Student: The target is a GAF domain-containing protein from Leeia: MSKELVFNALGQLLQDQVGFRLFTITRVVPGTQEVERIYTTDPATYPVTGRKPILPDAWTEQVLIQRQPFLARQAADFKPYFPDHDKLVQMGLGCVINYPVSNEQGELLGTINLLDAPGQYQDDTVARCAALQSEVRQAFAHFNTAHP

The starting binder is a nanobody: QVQLVESGGGLVQAGGSLRLSCAASGRTRSISFIGWFRQAPGKEREIVGAIDTYTDKTYYADSVRGRVTISRDYAQNTVYLQMNSLKPEDTAVYYCAADSPIPGFSVLSPGSYDYWGQGTQVTVSS

The predicted pose of the binder on its target:
Amino acid sequence: MSKELVFNALGQLLQDQVGFRLFTITRVVPGTQEVERIYTTDPATYPVTGRKPILPDAWTEQVLIQRQPFLARQAADFKPYFPDHDKLVQMGLGCVINYPVSNEQGELLGTINLLDAPGQYQDDTVARCAALQSEVRQAFAHFNTAHP
Amino acid sequence: QVQLVESGGGLVQAGGSLRLSCAASGRTRSISFIGWFRQAPGKEREIVGAIDTYTDKTYYADSVRGRVTISRDYAQNTVYLQMNSLKPEDTAVYYCAADSPIPGFSVLSPGSYDYWGQGTQVTVSS
């Protein structure tokens, strides 16, 4: 199954059970301290990218090191961490979930990233993402098998 | 794809001024930031400054603060680097670069930028 089909199916599931106006997937490049966007629902604005270094800050510590989801309920919550926060606001986006994904051995695979209009995400929204972890892991597993 | 082409480099005397241009073409809506970087012989590539393409907010490295200005020409999709009070230590190849950020990652690092021009030489004589 191509990466497009696998991640499109995951995106439909997340749309139905969580909701989003923008969905992207970031993976940790195996054996490195680098990440890359490997999937996007808006390729004209947020295309898949090449590798970017993981630089220490409070967001990378929380999400990538501590494996704790990041929830922004409004733009003020993500402004300190997202260099493109003004672009996001101009697109009508005002809330974010960055949800870390680990394999069964506890190794970080990447994040799924959901964005929506202000006020659309709450603590129960994060719980809905957590309930879909098996499906998310399966999608990453299919991708990683095809792209070792 | 995004293509970036620098121009405007050359020889200039210390204390002089020079304006560099970065012409962007291709899928430019994906760009959130355009940055200017420089690399002197034997040194690492370093940030000079950057501009947020949505707000025109600018950022400058401390080493050049007060001496450079970044601006845009929207009609020609071009970003300029105006450099004043040039010093011999400003001698370098100057690059423009474009970035589509991932959350939590700095736009002031060369490693964060996805697309690069070929560079233009600036030489400041003493």
């Amino acid at each position: 199954m191509s990466k497009e089909l696998v991640f499109n199916a995951l995106g439909q599931l997340l749309q139905d059970q969580v909701g989003f106006r923008l969905f992207t997937i970031t993976r940790v490049v195996p054996g490195t301290q680098e990440v890359e966007r490997i999937y996007t629902t808006d390729p004209a604005t947020y295309p898949v990218t090449g590798r970017k270094p993981i630089l220490p800050d409070a967001w990378t510590e929380q999400v990538l090191i501590q494996r704790q989801p990041f929830l922004a309920r409004q733009a003020a919550d993500f402004k300190p961490y997202f260099p493109d926060h003004d672009k996001l606001v101009q697109m009508g986006l005002g809330c974010v979930i960055n949800y870390p994904v680990s394999n069964e051995q506890g190794e970080l695979l990447g994040t799924i990233n959901l964005l929506d209009a202000p006020g659309q995400y709450q603590d129960d929204t994060v719980a809905r993402c957590a309930a879909l972890q098996s499906e998310v892991r399966q999608a990453f597993a299919h991708f990683n098998t095809a792209h070792p | 794809q995004v293509q970036l082409v620098e121009s405007g480099g050359g020889l200039v005397q210390a204390g002089g001024s020079l304006r560099l241009s970065c012409a962007a073409s291709g899928r430019t809506r994906s760009i959130s930031f355009i940055g200017w970087f420089r690399q002197a012989p034997g040194k690492e590539r370093e940030i000079v400054g950057a501009i947020d393409t949505y707000t025109d907010k600018t950022y400058y490295a401390d080493s050049v603060r007060g001496r450079v200005t970044i601006s845009r020409d929207y009609a020609q999709n071009t970003v300029y680097l105006q450099m004043n009070s040039l010093k011999p230590e400003d001698t370098a190849v100057y690059y423009c670069a474009a970035d589509s950020p991932i959350p939590g990652f700095s736009v002031l690092s060369p490693g964060s930028y996805d697309y690069w021009g070929q560079g233009t030489q600036v030489t400041v004589s003493s």

How does it sit on the target?

Tutor: Every structure and binding effect here is computed, reflecting a prediction model's view of the interface rather than a measurement. Numbering is sequential along each chain, with no antibody scheme. In the binder's CDR3, I102 rests against target V35, E36 and K52, while D99 and D114 form salt bridges to that lysine. CDR1 hydrogen-bonds to target T45 and K87, and CDR2 lies along the target helix bearing D86 and Q90.

Student: Could the first round's swaps, I102->H, F105->A and S112->W, weaken the interaction?

Tutor: Yes, the prediction is much weaker binding. Binder I102 and F105 both lean on target V35, and the backbone of binder S112 bonds to target K52. The variant cannot be placed reliably, so lost hydrophobic packing is only a possible cause.

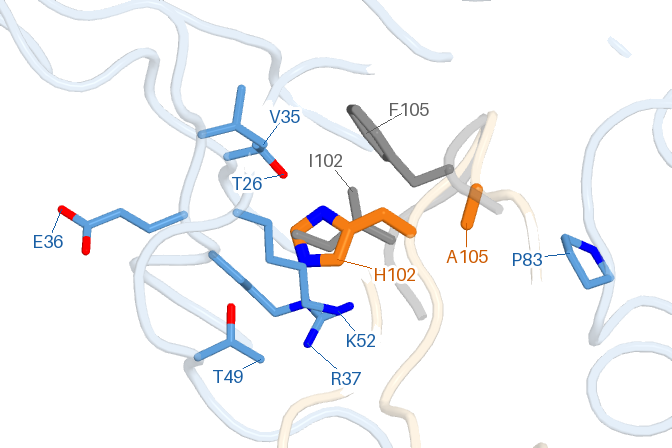
I102->H and F105->A near target V35, E36 and K52, with old side chains gray, new ones orange and target residues blue. In every panel, a dashed line is a polar contact in that particular model; a bond that most other predictions lack is treated as absent in the text.

Student: If a variant with G104->D and D114->S were built, would it beat the working design?

Tutor: Probably not; it is expected to fall far short. Binder G104 shares a backbone hydrogen bond with target Y81, and serine cannot replace binder D114's salt bridge to target K52. No dependable pose emerges to show which matters.

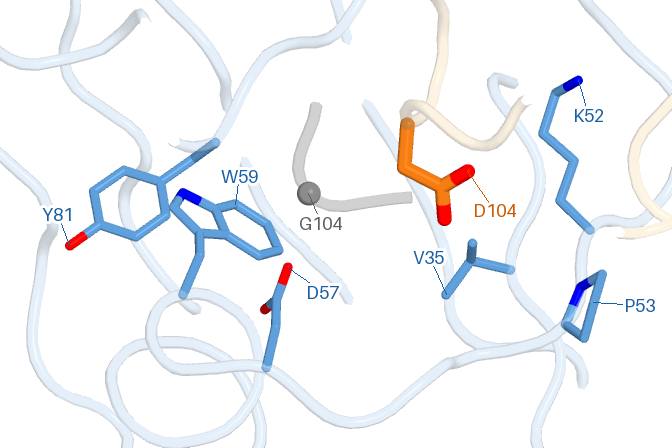
G104->D laid onto the earlier pose, near target D57, W59 and Y81.

Student: Do F33->Y and P101->A improve binding?

Tutor: No, predicted binding is far worse. Both original residues press against target P83, and the new contacts are uncertain. An added hydroxyl may fit poorly, or CDR3 may need proline's stiffness.

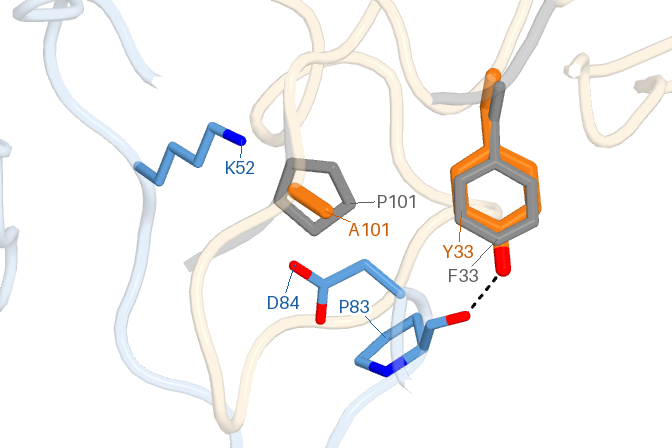
P101->A and F33->Y beside target K52, P83 and D84.

Student: Describe how a variant with S30->T, S109->D and D114->L binds.

Tutor: Much more weakly than the working design, as modelled, and with no settled position. Originally, binder S30 touches target P47, binder S109 grazes target L55, and binder D114 pairs with target K52. Losing that acid is again a suspect, though it never changes alone.

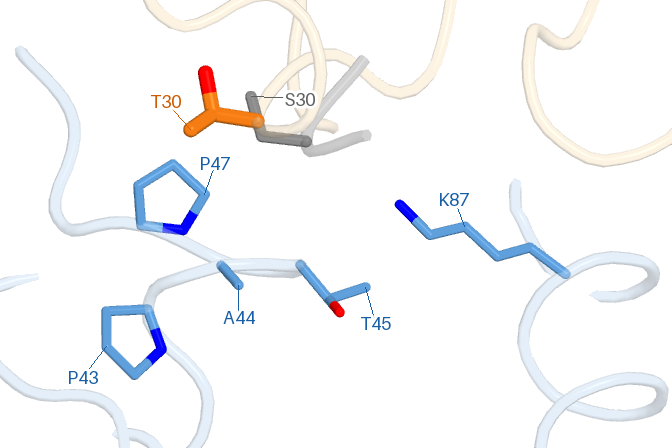
S30->T near target A44, T45 and P47.

Student: Can I order S32->D with T55->W without worrying about losing binding?

Tutor: No, binding is predicted to drop sharply. Binder S32 hydrogen-bonds to target K87, and binder T55 lies against target D86. Aspartate might suit the lysine while tryptophan crowds the helix, but the variant's placement is too uncertain to tell.

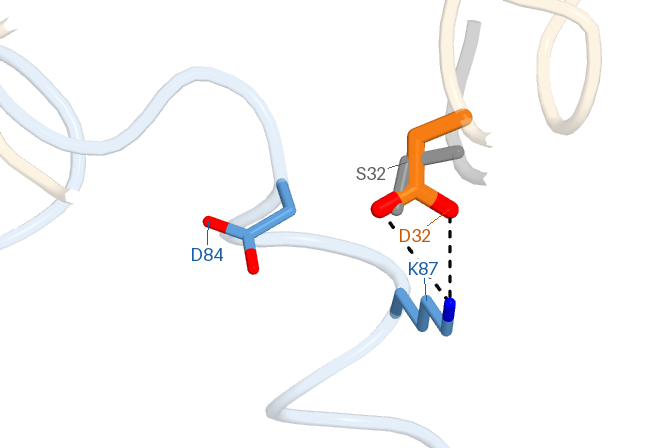
S32->D beside target D84 and K87.

Student: Could P103->F with F105->S weaken the interaction?

Tutor: Unlikely; it is predicted to strengthen greatly, and this becomes the working design. Binder P103 touches target F82, whereas phenylalanine also reaches target W59, N113 and L115, plausibly filling a largely hydrophobic pocket. Binder position 105 trades target V35, P53 and I54 for K52. Binder G104 switches its backbone bond from target Y81 to L55, and binder S100 gains a hydrogen bond to target R37. The loop seems to reseat, and the swaps share the credit.

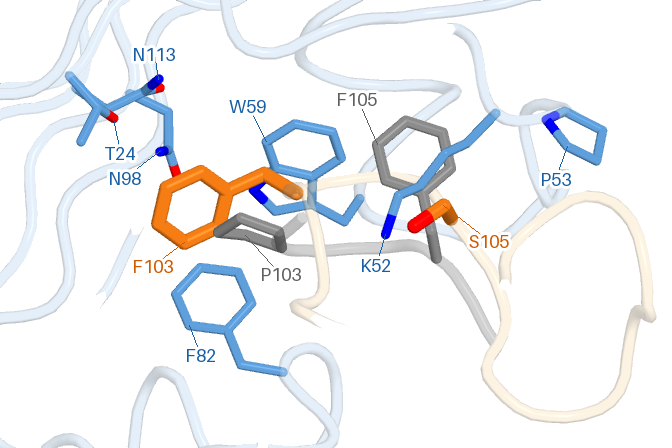
P103->F and F105->S among target K52, W59, F82 and N113.

Student: Would a variant built with Y54->W and S112->E beat that design?

Tutor: Probably not; it falls short in the prediction. Either ring at binder position 54 meets target K87 and Q90. Binder E112 keeps the backbone bond to target K52 and adds a salt bridge. Position 54 loses its backbone bond to target Q90, but otherwise the contacts hardly explain the decline.

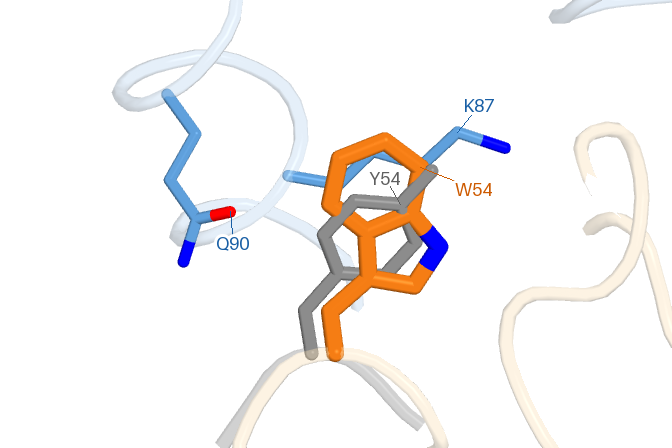
Y54->W against target K87 and Q90.

Student: Does pairing D99->Y with G104->L improve binding?

Tutor: No, computed binding is much worse. Tyrosine gives up the salt bridge to target K52. Leucine reaches target W59 and T60 but loses glycine's backbone bond to target L55, and binder F103 comes off target L115. The new packing apparently cannot repay those losses.

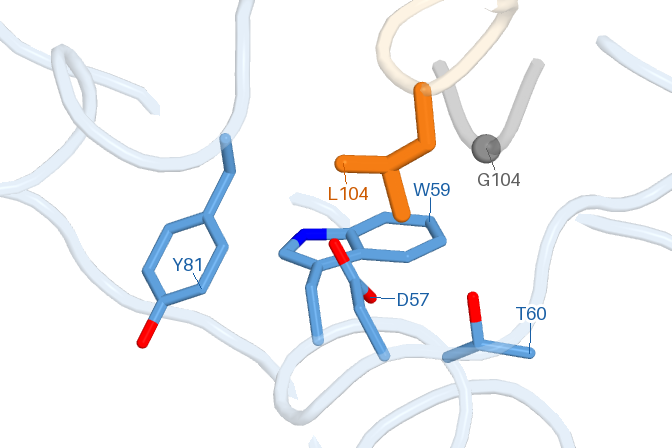
G104->L near target W59 and T60.

Student: How does a variant with R29->D and S105->F compare?

Tutor: It is predicted to bind far more weakly. In the working design, binder R29's backbone bonds to target K87 and binder S105 sits against target K52; their replacements only skim the surface. Binder F103 also loses target W59, and binder G104 its bond to target L55, so restoring the ring may unseat the loop.

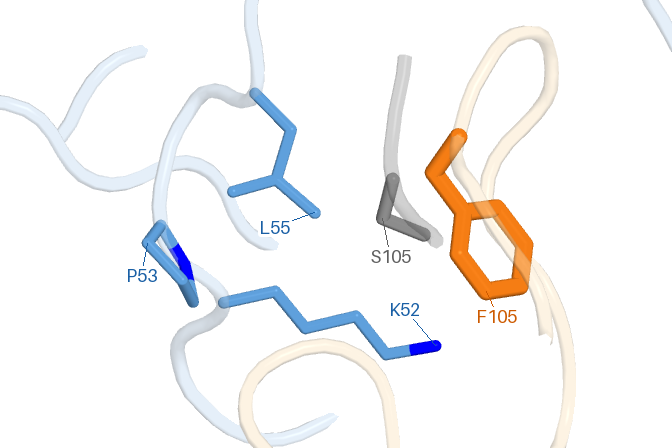
S105->F beside target K52, P53 and L55.

Student: Can I safely order S100->E with S105->M?

Tutor: No, a large loss of binding is expected. Glutamate keeps the backbone bond to target K52 but loses serine's hydrogen bond to target R37, despite the opposite charges. Methionine leaves target K52, and binder F103 loses target L115. Both sites may be too tight for long side chains.

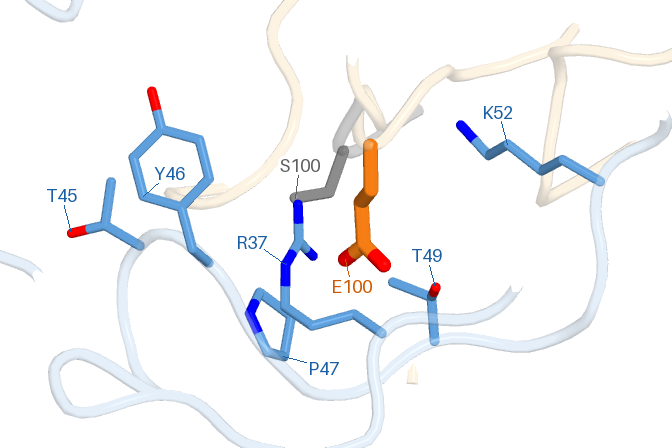
S100->E near target R37, P47 and K52.

Student: Could P101->R and S106->Y weaken the interaction?

Tutor: Yes, severely, according to the prediction. Binder P101 touches target D84 and bonds through its backbone to target R37, while binder S106 rests on target L55. With no trustworthy pose for the variant, crowding or repulsion from target R37 remains a guess.

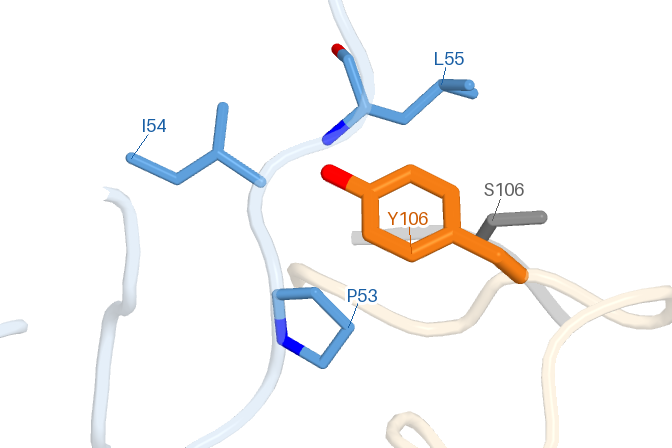
S106->Y laid onto the earlier pose, beside target P53, I54 and L55.

Student: Assuming F33->M with S112->K were built, would it come out ahead?

Tutor: Probably not; its modelled binding lags far behind. Binder F33 covers target P83 and D84, whereas methionine finds no stable contact. Lysine gains a salt bridge to target E34 but forfeits the backbone bond to target K52, which may be a poor exchange.

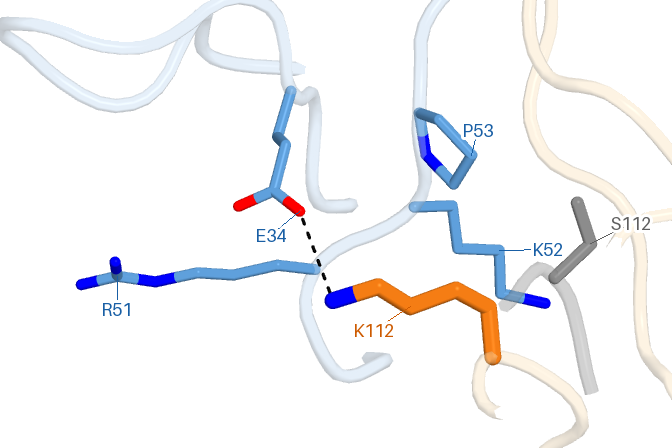
S112->K near target E34, K52 and P53.

Student: Do S32->R and T55->L help binding?

Tutor: No, they are predicted to make it far worse, leaving no clear binding position. Arginine puts a positive charge where serine hydrogen-bonds to target K87, and leucine puts a greasy group where threonine meets target D86. Either could be unwelcome.

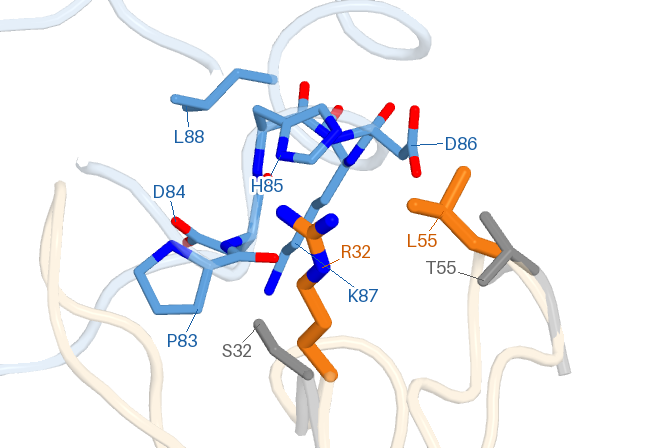
S32->R and T55->L laid onto the earlier pose, near target D86 and K87.

Student: Describe how a variant with R29->S, D52->N and T55->G binds.

Tutor: More tightly, in the prediction, so all three swaps enter the working design. Binder D52 sits close to target D86, another acid. Neutral asparagine instead hydrogen-bonds to it and to the backbone of target P83, plausibly relieving repulsion. Binder G55 makes little contact, but the backbones of binder T53 and Y54 now bond to target D86. Binder S29 keeps the backbone bond to target K87 and adds a hydrogen bond to the backbone of target A44. No swap's share is isolated.

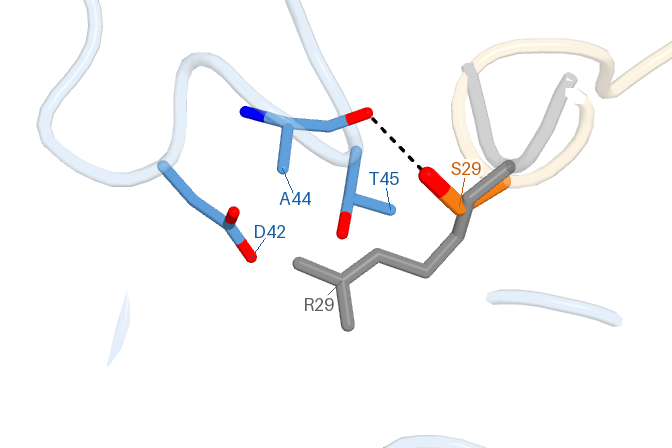
R29->S near target D42, A44 and T45.

Student: Can I order S30->A and S106->N without losing binding?

Tutor: Yes, binding is expected to improve, and both swaps are kept. Before and after, binder position 30 has a backbone bond to target A44 and touches target P47, while binder position 106 does likewise with target P53 and L55. Binder K57 even loses a bond to target K79, so the contacts leave the gain unexplained.

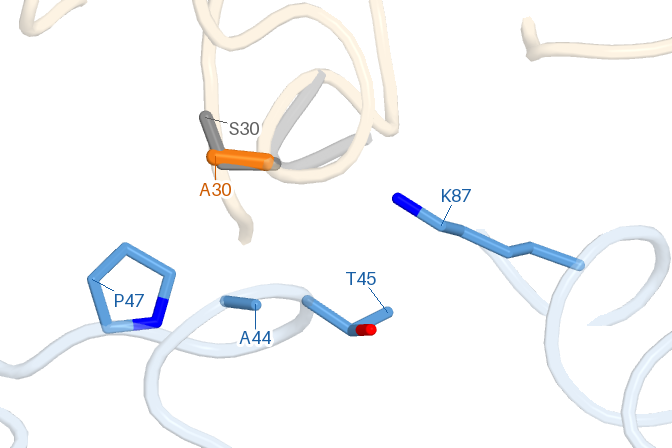
S30->A beside target A44, T45 and P47.

Student: Could S105->R with N106->G weaken the interaction?

Tutor: Yes, a steep loss is predicted. Arginine abandons serine's contact with target K52, and glycine loses the backbone bond to target P53. Hydrogen bonds from binder I31, N52 and D56 also vanish, suggesting that the whole nanobody shifts.

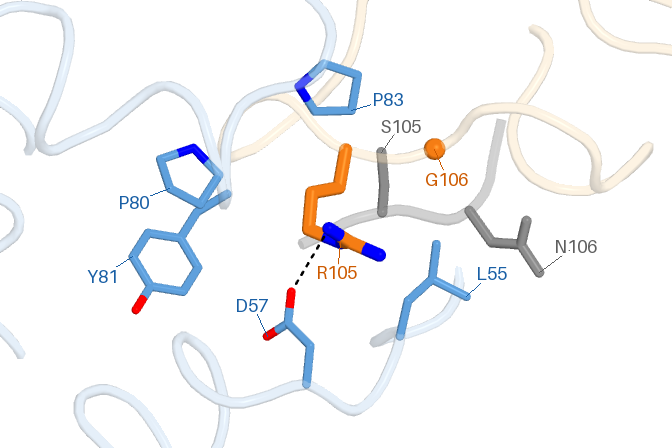
S105->R and N106->G near target L55, D57 and Y81, with the old binder laid onto the new pose.

Student: Which design is best overall?

Tutor: The one carrying R29->S, S30->A, D52->N, T55->G, P103->F, F105->S and S106->N. Its interface is confidently modelled, and it is predicted to bind far better than the start: QVQLVESGGGLVQAGGSLRLSCAASGRTSAISFIGWFRQAPGKEREIVGAINTYGDKTYYADSVRGRVTISRDYAQNTVYLQMNSLKPEDTAVYYCAADSPIFGSNVLSPGSYDYWGQGTQVTVSS

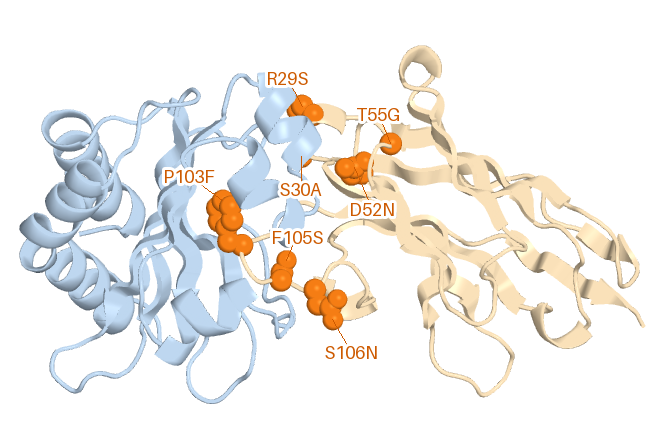
The final complex, with the target pale blue, the binder pale orange and side chains that differ from the start as orange spheres.

Student: What does this target want from a binder?

Tutor: Because the swaps come in groups, single-position preferences are inferences. The predictions favor hydrophobic anchors in CDR3: F103 against target W59, F82 and L115, and I102 across the strand holding target V35. Small binder residues at 100, 104 and 105 seem to let the loop hydrogen-bond to target R37, P53 and L55. Binder acids at 99 and 114 pair with target K52, while binder F33 and P101 rest on target P83. Near target D86 and K87, the predictions favor compact, neutral binder residues such as S32, N52 and G55.

They argue against removing the acids around target K52, facing target D86 with an acid at binder position 52, and adding bulk at binder positions 32, 55, 100, 104 or 105. They also disfavor the variants that gain a salt bridge at binder position 112 while giving up a backbone hydrogen bond.